# Tuning a nanobody against RusA

The target was the crossover junction endodeoxyribonuclease RusA.

Target sequence: MSNPITFILPFPPSVNTYWRHVGKKTLISEKGRKFRANAIAAVYEQLRKRPKAITEHVSVTVKMYPPSKRRMDIDNYLKAPFDALTYAGVWSDDVQVRRAIIEWCEVVKGGRFEIEIHPLNTEGGKSA

Starting nanobody, numbered sequentially along the chain: EVKLVESGGGLVQPGGSLRLSCAASGSISNLYAVGWYRQTPGKQRDLVADIDSDGSINYGDSVKGRFTISRDNTKNTVYLQMNSLKPEDTAVYYCYGVDFDNRDYWGQGTQVTVSS

Predicted starting complex, target first:
Amino acid sequence: MSNPITFILPFPPSVNTYWRHVGKKTLISEKGRKFRANAIAAVYEQLRKRPKAITEHVSVTVKMYPPSKRRMDIDNYLKAPFDALTYAGVWSDDVQVRRAIIEWCEVVKGGRFEIEIHPLNTEGGKSA
Amino acid sequence: EVKLVESGGGLVQPGGSLRLSCAASGSISNLYAVGWYRQTPGKQRDLVADIDSDGSINYGDSVKGRFTISRDNTKNTVYLQMNSLKPEDTAVYYCYGVDFDNRDYWGQGTQVTVSS
């Protein structure tokens, strides 16, 4: 079994603070811009090169290390890191994610987001 | 694609001043936000300052009162005036923009070194 591709990212903002609604437009907020910038930098540092985009469908395993015991809905914390991984070039589109296993882990100072990415099957998945 | 090019970095003594410029290949009015981040080795990129499309300006806490961001739409340029520089301001400074489709753009960075 091949090794998964693993990234450690900063703890993300919730989807509710990642976006800012200005009139009819949904635009990335200041907190979102900071997170995306640092997540992309983390990807490049951990790969030590530009990513080669995964084109297959993927299964992901996510460990969320929250920065505090504050009540947080786990499903609100996936959009920002998935968006950042798309912008980093790790995959082409987050529609490639077909299975996600997500869990809260212990509180750590500053929080942490860990993701393992497992390409599914060697068949190409871009079109029909 | 917008291209951002920084200039104005260099070596300066503590207490000194430096002005960074960021020239954009497209109109900066087409960017939703423009500004500056900085990074030291082994650290995350931190917001220095940005200007949103509505004119709102945000500064990082460590630079408030010392740094001033401005833009000149006719010259298609964003400026960062850095006064009262400290050794802690030593970093690579990146020009940053995001467009109305939420695509981000980064310059290649310019080194600022504050040292005796």

Everything I say about structures and binding comes from computational prediction, not measurement.

## 1. N102->G

Let's begin in the nanobody's CDR3, with N102->G. The asparagine hydrogen-bonded to the backbone of target T26 and I28 and rested against L27 and I28, while its own backbone bonded to target R36 and Y87.

For this variant, the predicted strength of binding shrank sharply, and no reliable binding position emerged. Glycine has no side chain to offer the target's strand, and it probably loosened the loop too. The starting design remained our baseline.

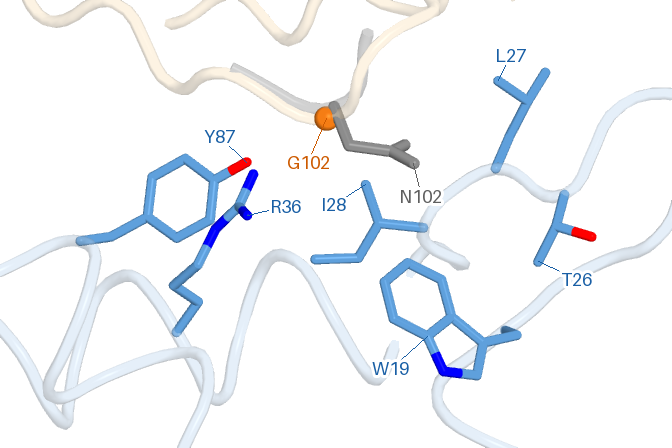
N102->G overlaid on the earlier pose near target T26, L27, I28 and R36, with the old side chain gray, the new residue orange and the target blue. The close-ups each come from a single predicted structure, whose polar contacts are dashed; the text follows the consensus of the predictions, so the two can differ.

## 2. D52->R

In CDR2, D52->R reversed the charge of an aspartate that formed salt bridges with target R20 and R33.

The computed effect on binding was neutral, and the baseline stood. The arginine sat near the like-charged R20, while nanobody D46 picked up a salt bridge with target K34. That may have compensated, or the original bridges may have been worth little.

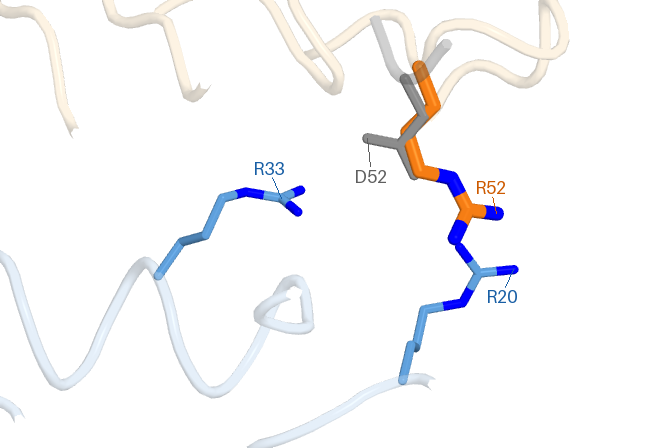
D52->R with target R20 and R33.

## 3. F100->I

Back in CDR3, F100->I replaced a ring that lay against target L27.

The way I see it, this was a predicted loss for binding, and it was not kept. The model could not place the variant with confidence. Both side chains are hydrophobic, so I suspect that the reach and flat face of the ring mattered.

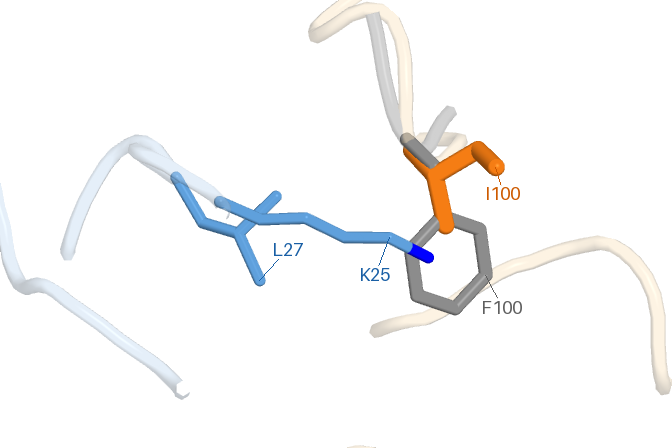
F100->I with target K25 and L27.

## 4. N58->D

N58->D changed a CDR2 asparagine that rested against target E30.

For this variant, modelled binding weakened greatly, with no dependable arrangement of the two proteins. Aspartate is nearly the same shape, but it cannot donate a side-chain hydrogen bond, and its charge probably clashed with E30, which already had nanobody D50 nearby. The asparagine stayed.

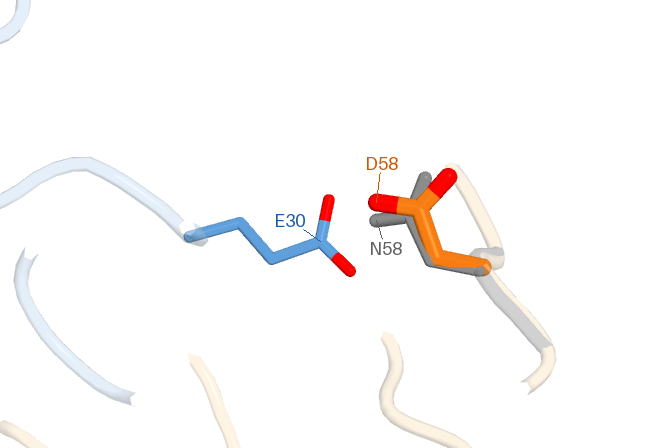
N58->D overlaid on the earlier pose, beside target E30.

## 5. Y96->I

At the base of CDR3, Y96->I removed a ring that leaned on target R33.

The predicted effect was neutral, so the baseline did not change. The isoleucine only grazed target A37. Nanobody Y32 traded its hydrogen bond to R20 for contact with I28, including a bond to its backbone, and nanobody Y37 gained contact with A37. Apparently the interface could adjust to losing this ring.

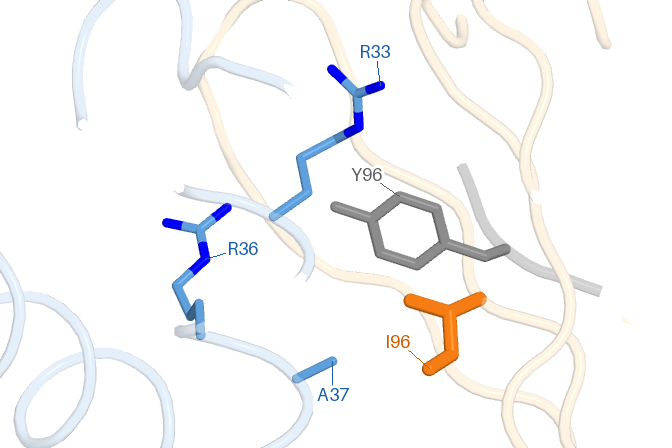
Y96->I with target R33, R36 and A37.

## 6. Y32->N + Y96->T + N102->Y

Here three mutations came together: Y32->N + Y96->T + N102->Y. In CDR1, Y32 hydrogen-bonded to target R20 and touched L27. Y96 lay against target R33, and N102 gripped the strand from T26 to I28.

As I read the prediction, this was a heavy loss for binding, and all three were dropped. No convincing complex formed in the model. Given the glycine variant, losing N102 is my first suspect, but I cannot separate it from the other two changes.

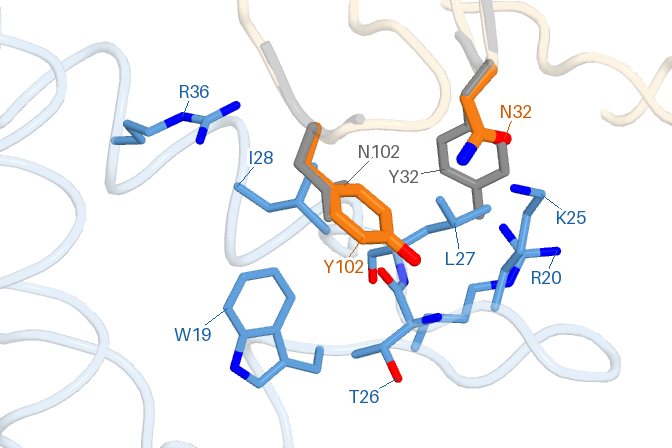
N102->Y and Y32->N overlaid on the earlier pose, near target R20, T26, L27, I28 and R36.

## 7. D50->E + R103->K + D104->S

Next came D50->E + R103->K + D104->S. D50, in CDR2, formed a salt bridge with target R33 but sat close to the like-charged E30. In CDR3, R103 brushed target R36 and Y87, and D104 lay against R36 in a salt bridge.

For this variant, the predicted strength of binding grew, and it became the baseline. E50 kept the bridge to R33 without the close approach to E30, K103 settled against Y87, and S104 hydrogen-bonded to R36. In the framework, Y37 shifted from target K34 to A37, and R45 gained contact with target A41. The nanobody may have seated better along the helix, though this variant alone cannot tell us which mutation helped.

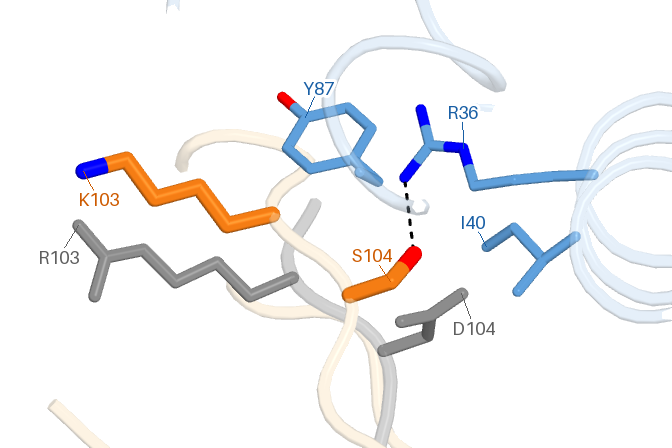
D104->S and R103->K with target R36, I40 and Y87.

## 8. D52->F

D52->F put a ring in place of the CDR2 aspartate, whose only salt bridge in this baseline was with target R20.

The computed effect was favorable for binding, and F52 was carried forward. It lay against target R33, while nanobody A33 lost contact with that arginine. N102 also reached target W19, and E50 was again close to E30. An arginine offers a flat group and a hydrocarbon stem for a ring to cover. Since reversing the charge here had changed little, I infer that this packing was worth more than the salt bridge.

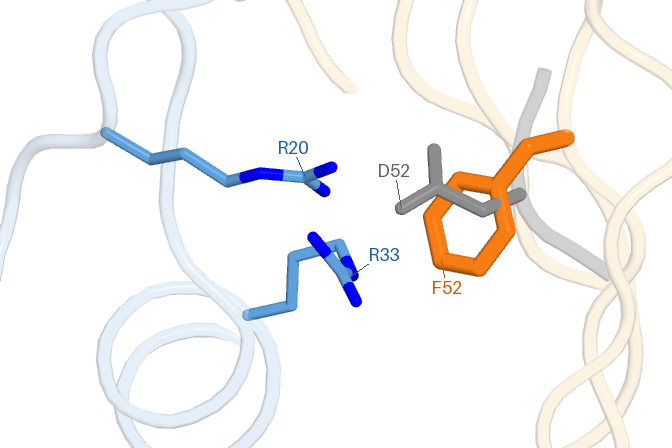
D52->F with target R20 and R33.

## 9. E50->D + Y96->F + S104->Y

Now consider E50->D + Y96->F + S104->Y. E50 bridged to target R33, Y96 by now only skimmed that arginine, and S104 hydrogen-bonded to target R36.

To my mind, this was a large predicted loss for binding, and the baseline held. The model found no trustworthy placement. A tyrosine may have crowded R36, or the shorter acid may have served R33 less well, but the mutations were not tested separately.

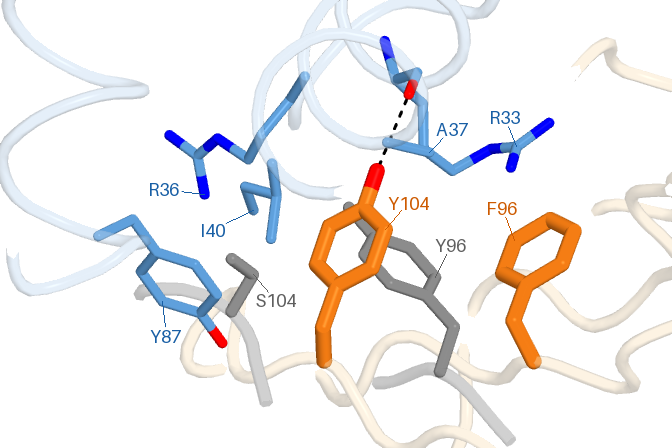
S104->Y and Y96->F with target R33, R36, A37, I40 and Y87.

## 10. V98->I

V98->I added one carbon to a CDR3 side chain that made only glancing contact with target I28 and R33.

For this variant, the predicted strength of binding persisted. The isoleucine made fuller contact with both residues, so there seemed to be room for it, but filling that room brought no clear benefit. The baseline kept valine.

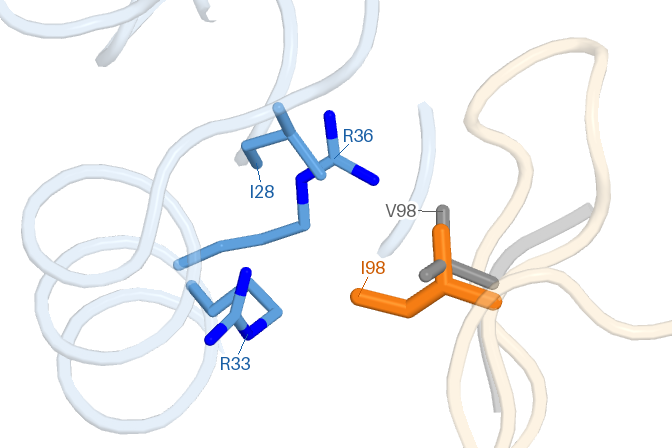
V98->I with target I28, R33 and R36.

## 11. Y32->F + N58->V + Y96->F

Y32->F + N58->V + Y96->F stripped a polar group from each position. Y32 had hydrogen-bonded to target R20 and touched L27, N58 now hydrogen-bonded to target E30, and Y96 lightly touched R33.

The modelled effect on binding was strongly unfavorable, and none was adopted. F32 lay against L27 and I28 without the bond to R20, while V58 and F96 made no lasting target contact. Nanobody F100 lost L27, and E50 moved away from E30. The missing hydrogen bonds are a plausible cause, although the blame cannot be divided.

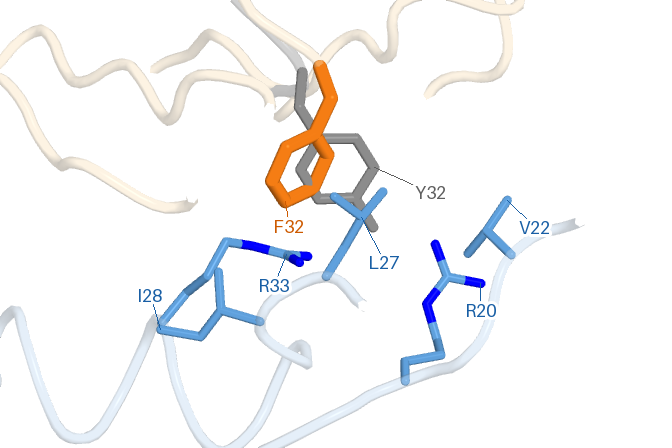
Y32->F with target R20, V22, L27, I28 and R33.

## 12. S104->D

S104->D restored the starting aspartate in place of the serine that hydrogen-bonded to target R36.

The way I see it, this was a loss for predicted binding, so serine stayed. Yet the aspartate regained both its packing and its salt bridge with R36, and the contacts alone do not explain the result. Perhaps stripping water from a charged group cost more than the bridge repaid. This single mutation does suggest that serine contributed to the earlier three-mutation gain.

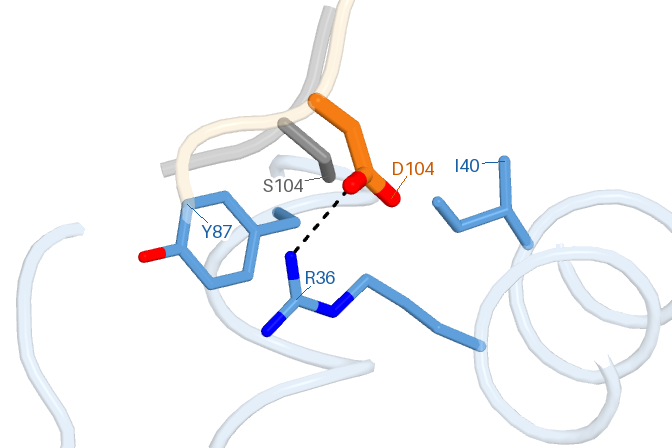
S104->D with target R36, I40 and Y87.

## 13. D101->F

D101->F changed a CDR3 residue that only just reached target Y87.

For this variant, computed binding held about level, and the baseline was retained. The phenylalanine found no consistent partner on the target. This position probably faced mostly toward solvent, where a ring had nothing to cover.

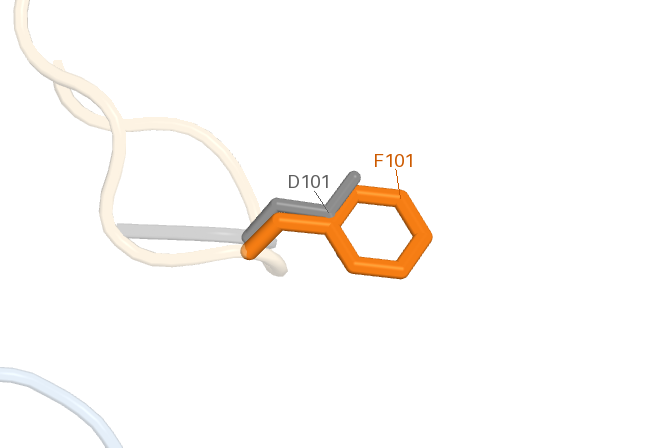
D101->F, with no target residue close enough to be drawn.

## 14. N102->I

N102->I put a hydrophobic side chain of similar size where the asparagine touched target W19, L27 and I28. N102 also hydrogen-bonded to the backbone of T26 and I28 and, through its own backbone, to R36.

The predicted effect was severely unfavorable for binding, and N102 stayed. The variant had no well-defined docking position. Neither glycine nor isoleucine can pair a side chain with the target's backbone, so the amide was probably what counted, more than bulk.

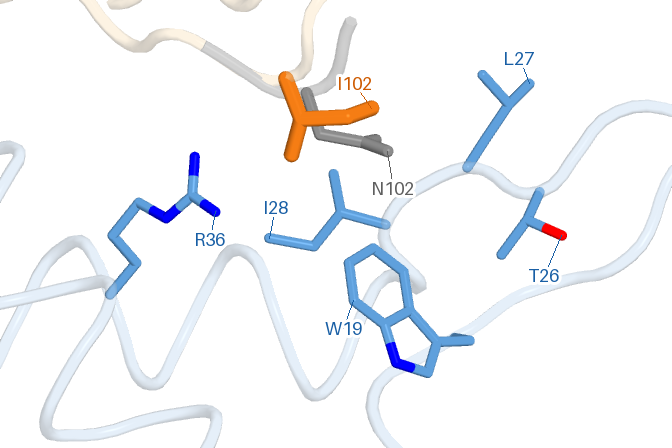
N102->I with target W19, T26, L27, I28 and R36.

## 15. Y96->R

Y96->R replaced the tyrosine that made slight contact with target R33.

As I see it, this was a major predicted loss for binding, and it was set aside. The model could not settle on a complex. Isoleucine had been tolerated here, so I doubt the missing ring was responsible. More likely, the positive charge was unwelcome near target R33, K34 and R36.

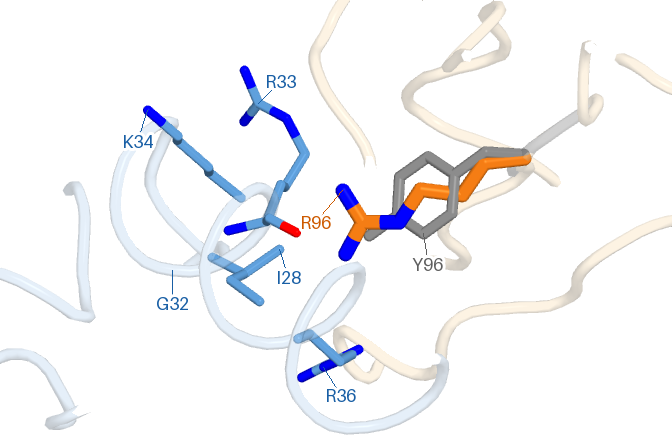
Y96->R overlaid on the earlier pose, near target R33, K34 and R36.

## 16. N58->Y

N58->Y enlarged the CDR2 residue that hydrogen-bonded to target E30.

For this variant, the expected strength of binding shrank, and the baseline stood. The tyrosine had no stable target contact. E50 moved away from E30, and nanobody W106 gained a backbone hydrogen bond to target R50, which suggests a shift in seating. Taken with the aspartate variant, this points to a need for a compact hydrogen-bond donor facing E30.

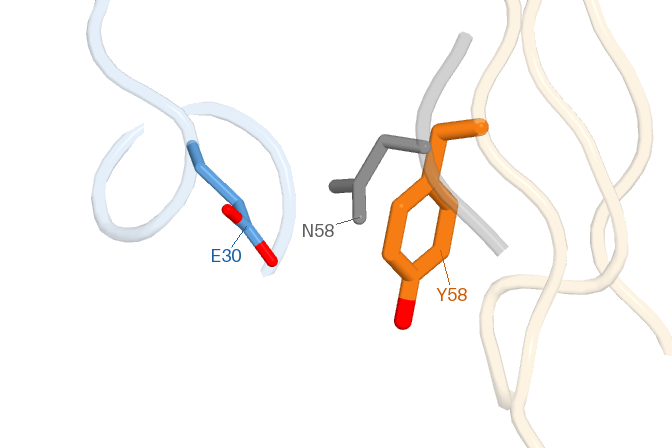
N58->Y with target E30.

## 17. E50->D + K103->R + S104->D

E50->D + K103->R + S104->D returned three positions to their starting residues while keeping F52. E50 had bridged to target R33, K103 had rested on Y87, and S104 had hydrogen-bonded to R36.

The computed effect on binding was strongly unfavorable, and the baseline was unchanged. No credible binding position remained. The drop exceeded that for S104->D alone, so E50, K103 or both probably mattered too, at least alongside F52.

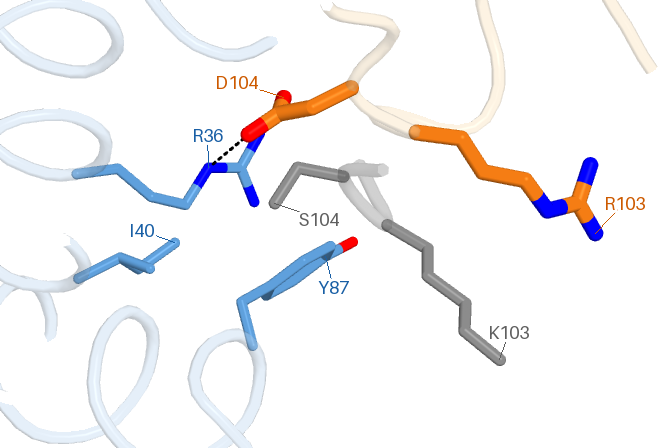
S104->D and K103->R with target R36, I40 and Y87.

## What this target wants

The best design was variant 8, carrying D50->E + D52->F + R103->K + D104->S. It was predicted to bind far better than the start, with moderate confidence in the modelled interface.

Final sequence: EVKLVESGGGLVQPGGSLRLSCAASGSISNLYAVGWYRQTPGKQRDLVAEIFSDGSINYGDSVKGRFTISRDNTKNTVYLQMNSLKPEDTAVYYCYGVDFDNKSYWGQGTQVTVSS

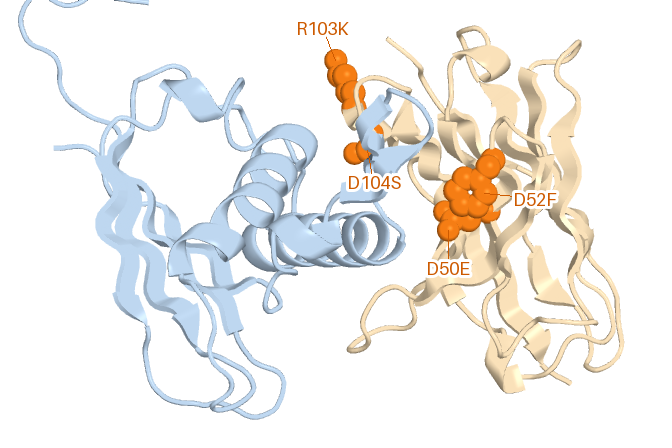
The final complex, with the target pale blue, the nanobody pale orange and the side chains that differ from the start as orange spheres.

So what should you take away? Along the target's strand, the predictions favored asparagine at nanobody position 102 to pair with the backbone of T26 and I28, and a ring at 100 against L27. Y32 linked this region to target R20, though it was never mutated alone.

Along the target's helix, they favored a ring at 52 over R33, a compact neutral donor at 58 for E30, and serine at 104 for R36. Glutamate at 50 and lysine at 103 belonged to the favored combination, without individual proof. Framework Y37, Q39, Q44, R45 and W106 completed the modelled contact with that helix but went untested.

The predictions argued against replacing N102, putting an acid or a bulky ring at 58, or placing a positive charge at 96. Added bulk at 98 or 101 bought nothing. And although this surface was rich in arginines, more acid was not the answer: at both 52 and 104, the predictions preferred an uncharged side chain to an aspartate that formed a salt bridge.